# Fitting a minibinder to an SMI1-KNR4 protein

A tyrosine sits on a loop of the SMI1-KNR4 cell-wall protein from Selenomonas ruminantium, beside an isoleucine in a site rich in acidic side chains. A helical minibinder of 76 residues is modelled against it. All structures and binding outcomes here are computed rather than measured.

The target sequence: MNHIVEECIEEIRKYKSDVHELNPGIDRDIIEAFESKYNIKLPEDYKDFLTVYNGGELFIPGTVISGVFDENSLIEEENGYLLHLNLTNKWPDMGDELLIIADLIYGDMICYDCERHVIVQWDHEIGEVTIEWDSFADWLREEMKIGNELVDYDGIDKEE

The starting binder: SEKEKRVKKKIEEILGYKVPDEFAKDAIKLREEIASGKLSDLEIMKKILKIKKKYNLTKYEVKFLMKYGRVFFEEQ

A model of the two together, with the target as the first chain:
Amino acid sequence: MNHIVEECIEEIRKYKSDVHELNPGIDRDIIEAFESKYNIKLPEDYKDFLTVYNGGELFIPGTVISGVFDENSLIEEENGYLLHLNLTNKWPDMGDELLIIADLIYGDMICYDCERHVIVQWDHEIGEVTIEWDSFADWLREEMKIGNELVDYDGIDKEE
Amino acid sequence: SEKEKRVKKKIEEILGYKVPDEFAKDAIKLREEIASGKLSDLEIMKKILKIKKKYNLTKYEVKFLMKYGRVFFEEQ
Repeated sequence: MNHIVEECIEEIRKYKSDVHELNPGIDRDIIEAFESKYNIKLPEDYKDFLTVYNGGELFIPGTVISGVFDENSLIEEENGYLLHLNLTNKWPDMGDELLIIADLIYGDMICYDCERHVIVQWDHEIGEVTIEWDSFADWLREEMKIGNELVDYDGIDKEE
Repeated sequence: SEKEKRVKKKIEEILGYKVPDEFAKDAIKLREEIASGKLSDLEIMKKILKIKKKYNLTKYEVKFLMKYGRVFFEEQ
């Protein structure tokens, strides 16, 4: 388990249960089968997160992290929908190397750049990458900091 | 303006109740600010929270306006 991801998961757990809406974790073997099926290699820290929470929404209404759909699950496909759509549908002008792994509430996409092995934010309004992180873990940590500035652990909005 | 009327109508359709004209003006202004590329993610979210407070919206009403209506970031 990536140490930063583990710290972020512990921080997520401090919030009242209705602040986040996250899916149960998925077996790493199922993630690996998905990678083989679609001939992709997901970042290890992102997979670490998915073993605890298989995607979902942070800080409702907020960032939606894509999960991996388990074809053998009794859960509806909806929870893994964004990752599946990413393999079939993207915003116009997005590069083929960009794999969408999360979307922000205002329409920007958080992507794994499969060629450079970094996380980027693709700005849907101007149609280009505007922000870069070295890893999913670094991005997730920043996302948790932003959320904490906006809402307390009880889910009450923090006024500026 | 014609844009303000369309935005107001869309907001009301999503929420299921009437809203002040000022709400449409605030939404259009936020669209323009987001489109400028000058705001950080935190600044955008803070402005959304100000609208939420000003119009006494629930977090789920904000979600509906943002994700389903795309009120703050799509339309001309």

That tyrosine is the target's Y106. Each round makes substitutions in the incumbent, the best binder so far, and is compared with it.

## K67R

What happens when one positive residue replaces another? K67, on the binder's fourth helix, forms a salt bridge with target E57 and rests on I105.

Arginine is predicted to strengthen binding and joins the incumbent. It pairs with target D103 instead, hydrogen bonds to the G62 and D103 backbone, and lies against V64 and I105. Its broad guanidinium tip probably engages more partners than lysine can.

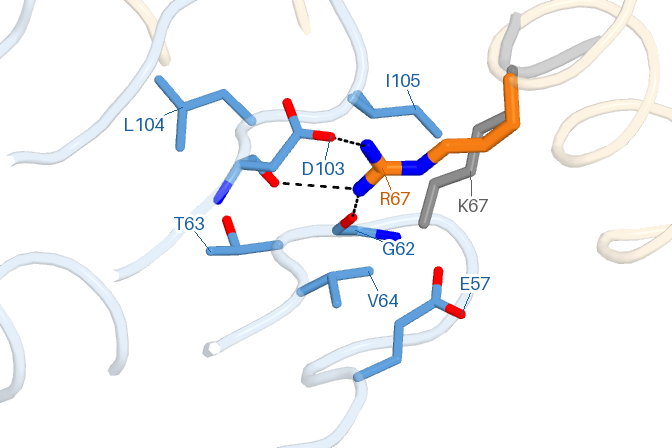
K67R near target E57, G62 and D103, with the old side chain gray, the new one orange and target residues blue. Here and below, any dashes link polar atoms that lie close in one sampled model; the text goes by what most predictions agree on, which may be fewer bonds.

## K63I

Can position 63 be hydrophobic? One turn earlier, K63 pairs with target E57 and leans on P61.

The predicted effect of isoleucine is strongly negative. No reliable pose emerges, perhaps because E57 loses its charged partner.

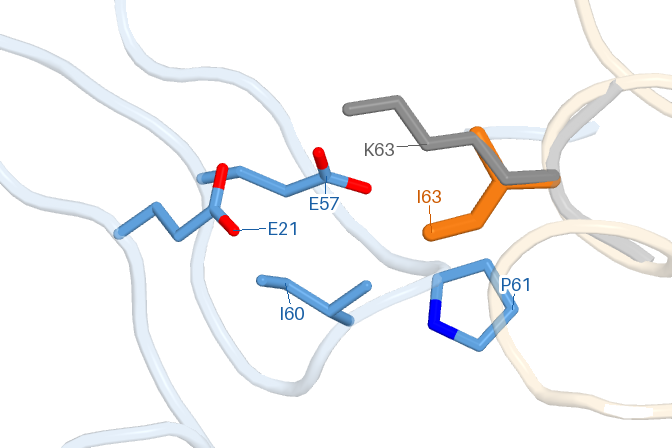
K63I, laid onto the earlier pose, near target E57 and P61.

## R67H

How does histidine fare at 67? R67 holds target D103 and the G62 backbone.

The variant comes out behind in the prediction. Histidine hydrogen bonds to target E57 and G62 and still touches I105, but loses D103, plausibly because it is shorter and mostly neutral.

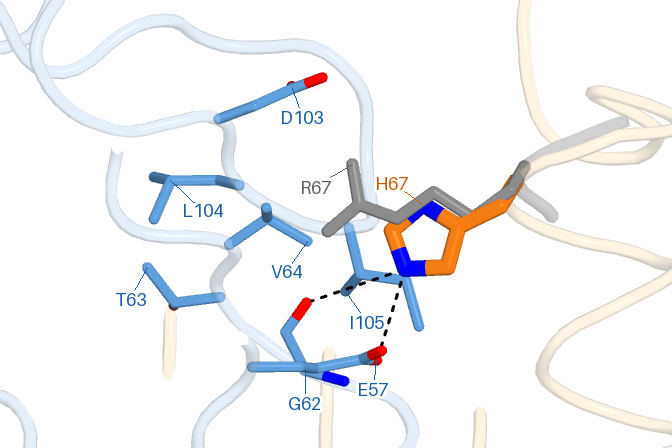
R67H near target E57, G62 and D103.

## M66K + F73E

Do charges suit the area around target Y106? M66, on the fourth helix, covers target I105 and Y106, while F73, in a binder loop, meets Y106 and H124.

The pair is predicted to weaken binding greatly, leaving no dependable pose. Burying charge may be costly here, though neither substitution can be singled out.

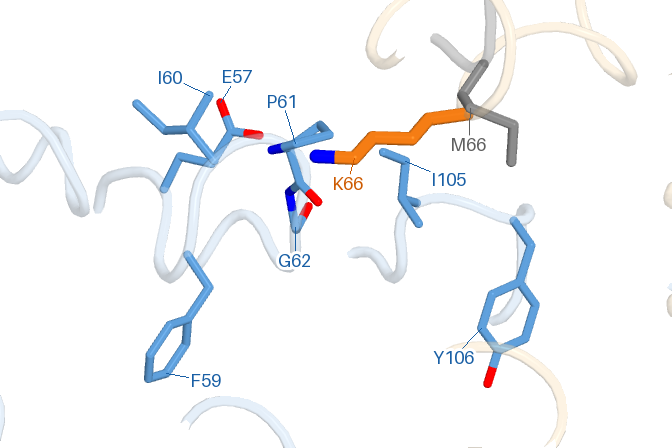
M66K, laid onto the earlier pose, near target I105 and Y106.

## K59Y

What does a ring do at 59? K59, early in the fourth helix, hydrogen bonds to the backbone of target D18 and lies along I60.

Tyrosine is predicted to be very harmful. The binder's placement becomes uncertain, possibly because a rigid ring cannot mimic lysine's flexible reach.

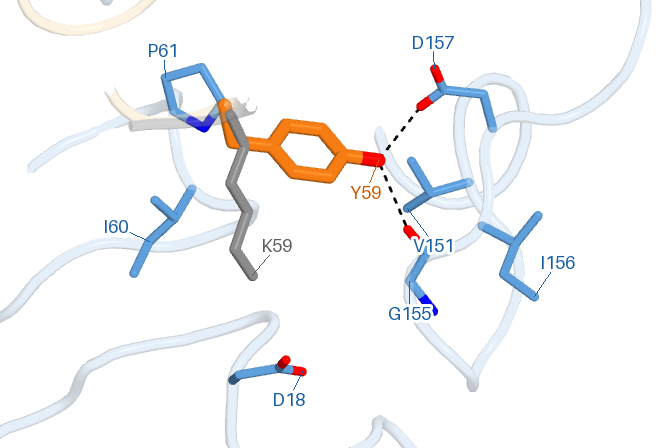
K59Y near target D18, I60 and P61.

## K59E

And the opposite charge? Glutamate replaces the same lysine beside target D18 and I60.

It falls far behind in the prediction, without a convincing pose. Like tyrosine, it lacks lysine's ammonium group, which may be what this acidic edge favors.

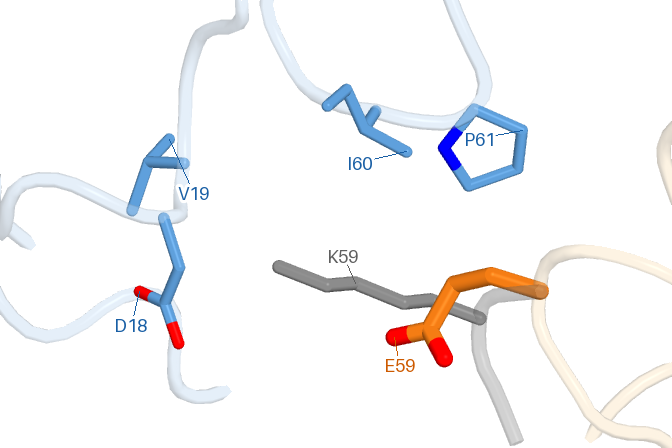
K59E near target D18 and I60.

## K63Y

Could tyrosine serve at 63? It replaces the lysine contacting target E57 and P61.

The predicted effect is sharply negative, and the pose is unresolved. Tyrosine and isoleucine differ in shape, so their shared lack of charge is the likelier cause.

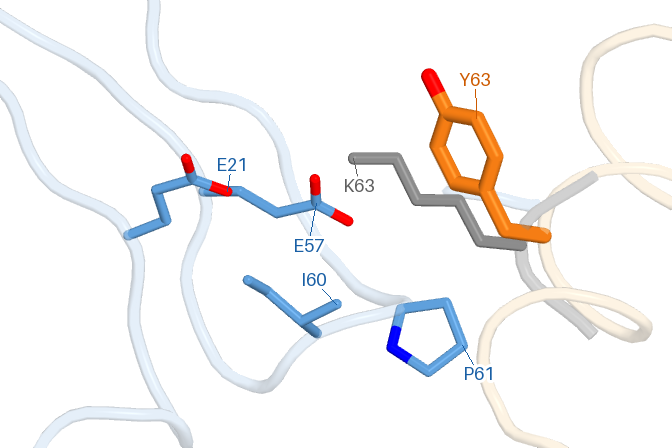
K63Y near target E57 and P61.

## L49D + R70A

What about shorter side chains at 49 and 70? L49, on the binder's third helix, sits against target L150, and loop residue R70 only grazes target W91.

Together they are predicted to weaken binding severely, with no trustworthy pose. An aspartate facing leucine is suspect, but R70A may contribute.

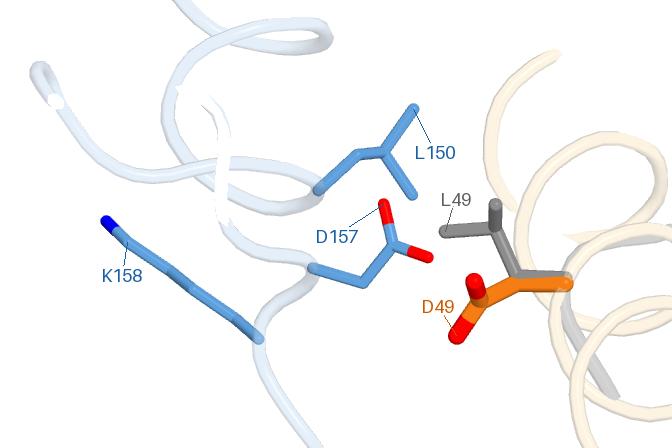
L49D, laid onto the earlier pose, near target L150 and D157.

## Y60R

How does a positive charge do at 60? Binder Y60, on the fourth helix, rests against target I60.

The predicted effect is negative. Arginine finds no lasting partner, and binder K59 loses its hydrogen bond to target D18. The ring probably offers the isoleucine a better surface.

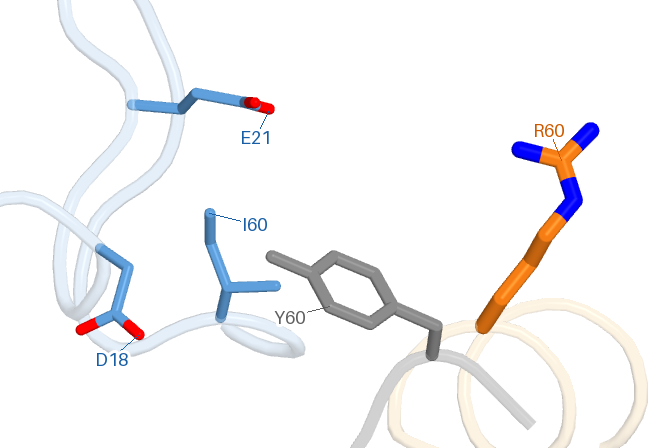
Y60R near target D18, E21 and I60.

## K63Y + M66I

Does a second substitution change the picture at 63? K63 contacts target E57 and P61, and M66 covers I105 and Y106.

The combination is predicted to be very harmful and yields no credible pose. K63Y does that alone, so little is learned about M66I.

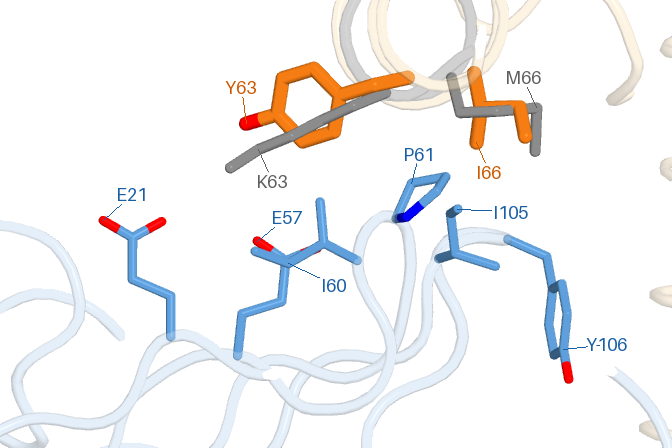
K63Y + M66I near target E57, P61, I105 and Y106.

## K46Q + R67Y

What if two positive residues turn neutral? K46, on the third helix, brushes target L150 and E160, while R67 bonds to G62 and D103.

This pair comes out behind in the prediction. Q46 remains peripheral, and Y67 merely skims target D103 and I105. Losing arginine's bonds is the likely cost, although the substitutions are not separated.

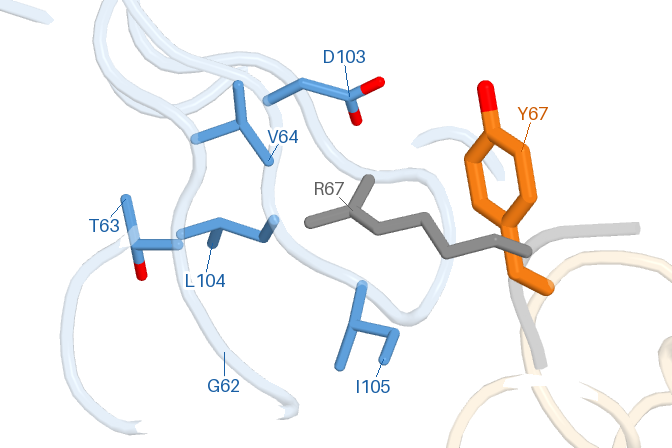
R67Y near target G62, D103 and I105.

## K52L + R67K

How does leucine at 52 combine with the original lysine at 67? K52, on the third helix, pairs with target D157, and R67 with D103.

The predicted effect is heavily negative, with no firm pose. Undoing the first round presumably costs something, but the starting binder docks with K67, which suggests the D157 bridge matters too.

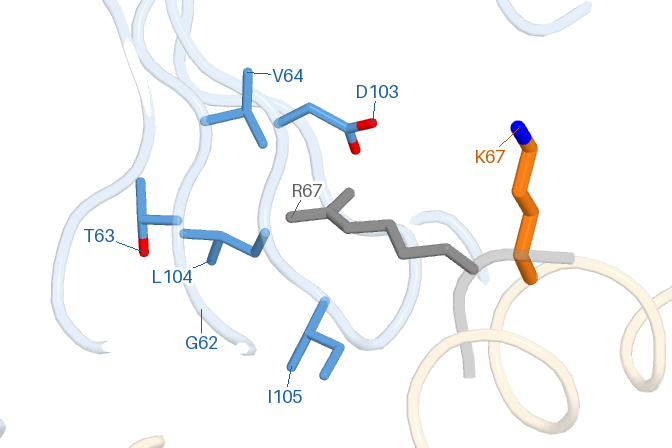
R67K near target G62, D103 and I105.

## M66L

Is leucine interchangeable with methionine here? M66 spans target I105 and Y106.

The swap is predicted to be harmless but no improvement, so M66 stays. Leucine retains only I105, suggesting that this hydrophobic contact suffices.

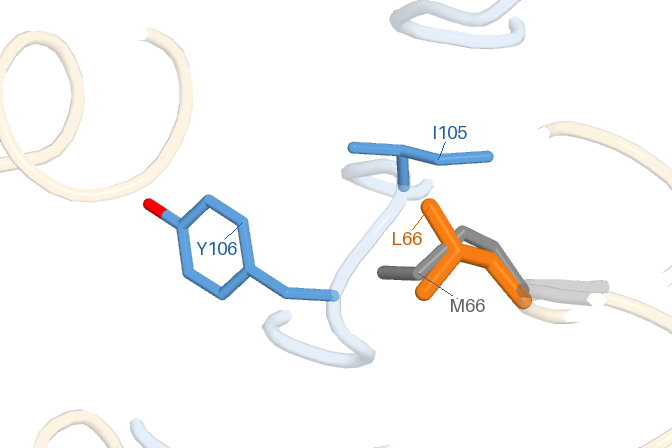
M66L near target I105 and Y106.

## K46S

Does size matter at 46? Serine replaces the lysine that lightly touches target L150 and E160.

The prediction is essentially unchanged, and the incumbent stands. Serine just grazes L150, so lysine probably contributes little in this design.

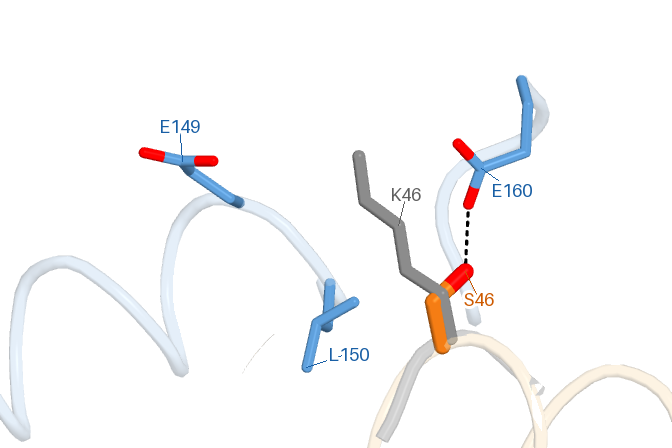
K46S near target L150 and E160.

## D41R

What does reversing the charge at 41 do? D41, on the third helix, hydrogen bonds to target Y106 and Q121, and in the starting model lies near the acidic D108.

Arginine is predicted to be helpful and enters the incumbent. It bridges to target E143 and lies against Q121, I131 and I146. Longer reach and relief from repulsion could both contribute.

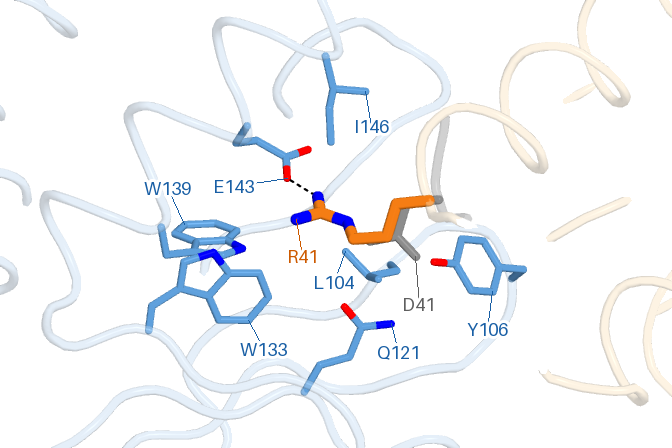
D41R near target Y106, Q121, E143 and I146.

## K46R + K63R

How do arginines compare at 46 and 63? In the current incumbent, K46 pairs with target E160, while K63 pairs with E57 and touches P61.

The pair comes out ahead in the prediction, and both are kept. R46 bridges to target E149 while touching E160. R63 engages both E21 and E57 and lies over I60 and P61. Either may supply the gain.

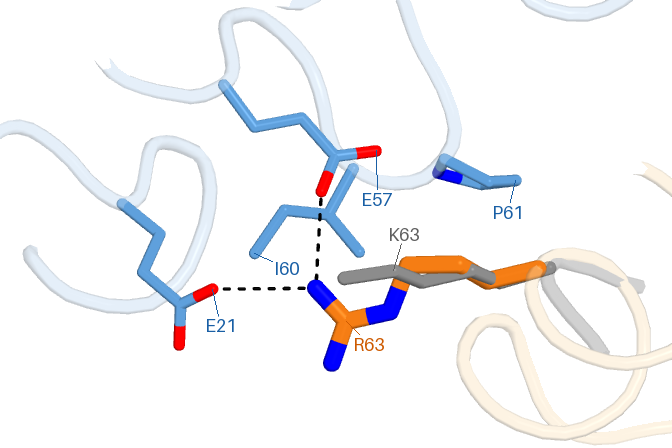
K63R near target E21, E57, I60 and P61.

## R41Q

Does position 41 need its charge? R41 now rests on target L104 and I146 and pairs with E143.

The predicted effect of glutamine is neutral, so R41 remains. Q41 hydrogen bonds to target E143 and contacts L104, Y106 and I146. Reaching E143 without a negative charge may be what counts.

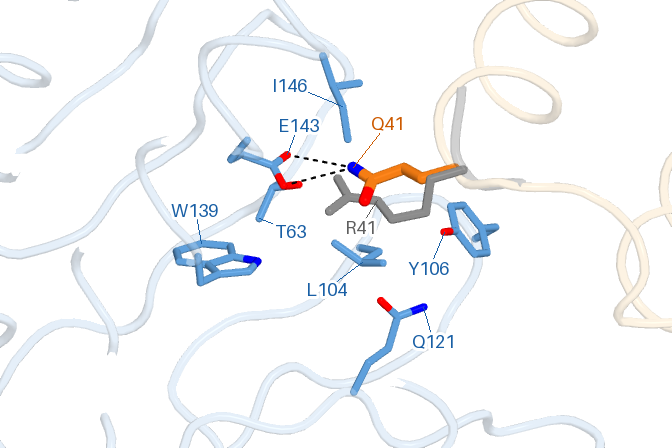
R41Q near target L104, Y106, E143 and I146.

## The resulting binder

The best design carries D41R + K46R + K63R + K67R. It comes out far ahead of the start in the prediction, with a confidently modelled interface.

Its sequence: SEKEKRVKKKIEEILGYKVPDEFAKDAIKLREEIASGKLSRLEIMRKILKIKKKYNLTKYEVRFLMRYGRVFFEEQ

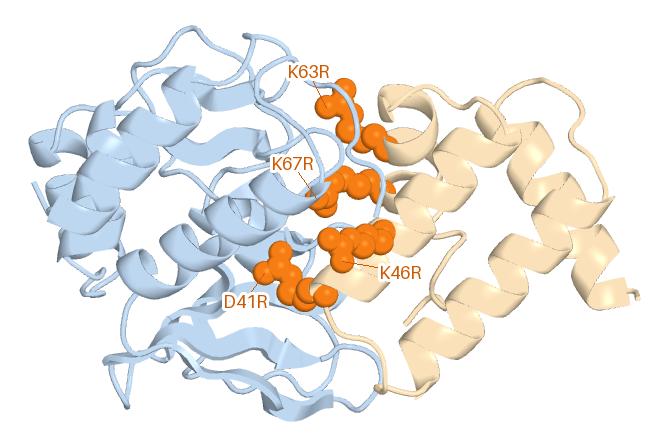
The final complex, with the target pale blue, the binder pale orange and side chains that differ from the start as orange spheres.

## What this target wants

The predictions favor a hydrophobic center ringed by long, mostly positive side chains. Binder I34, I44, M45, M66 and F73 cover target I105 and Y106, with leucine also acceptable at 66. Binder L42 and L49 meet target L150, and Y60 meets target I60.

Around that center, they favor arginine at 67 for target D103, a positive residue at 63 for E57, lysine at 59 for the D18 backbone, and probably lysine at 52 for D157. Position 41 takes arginine or glutamine to reach target E143. Position 46 appears tolerant, and its arginine is supported only together with R63.

The predictions argue against isoleucine or tyrosine at 63, tyrosine or glutamate at 59, histidine at 67 and arginine at 60. Charges at 49, 66 and 73 also look risky, though that evidence comes only from paired substitutions.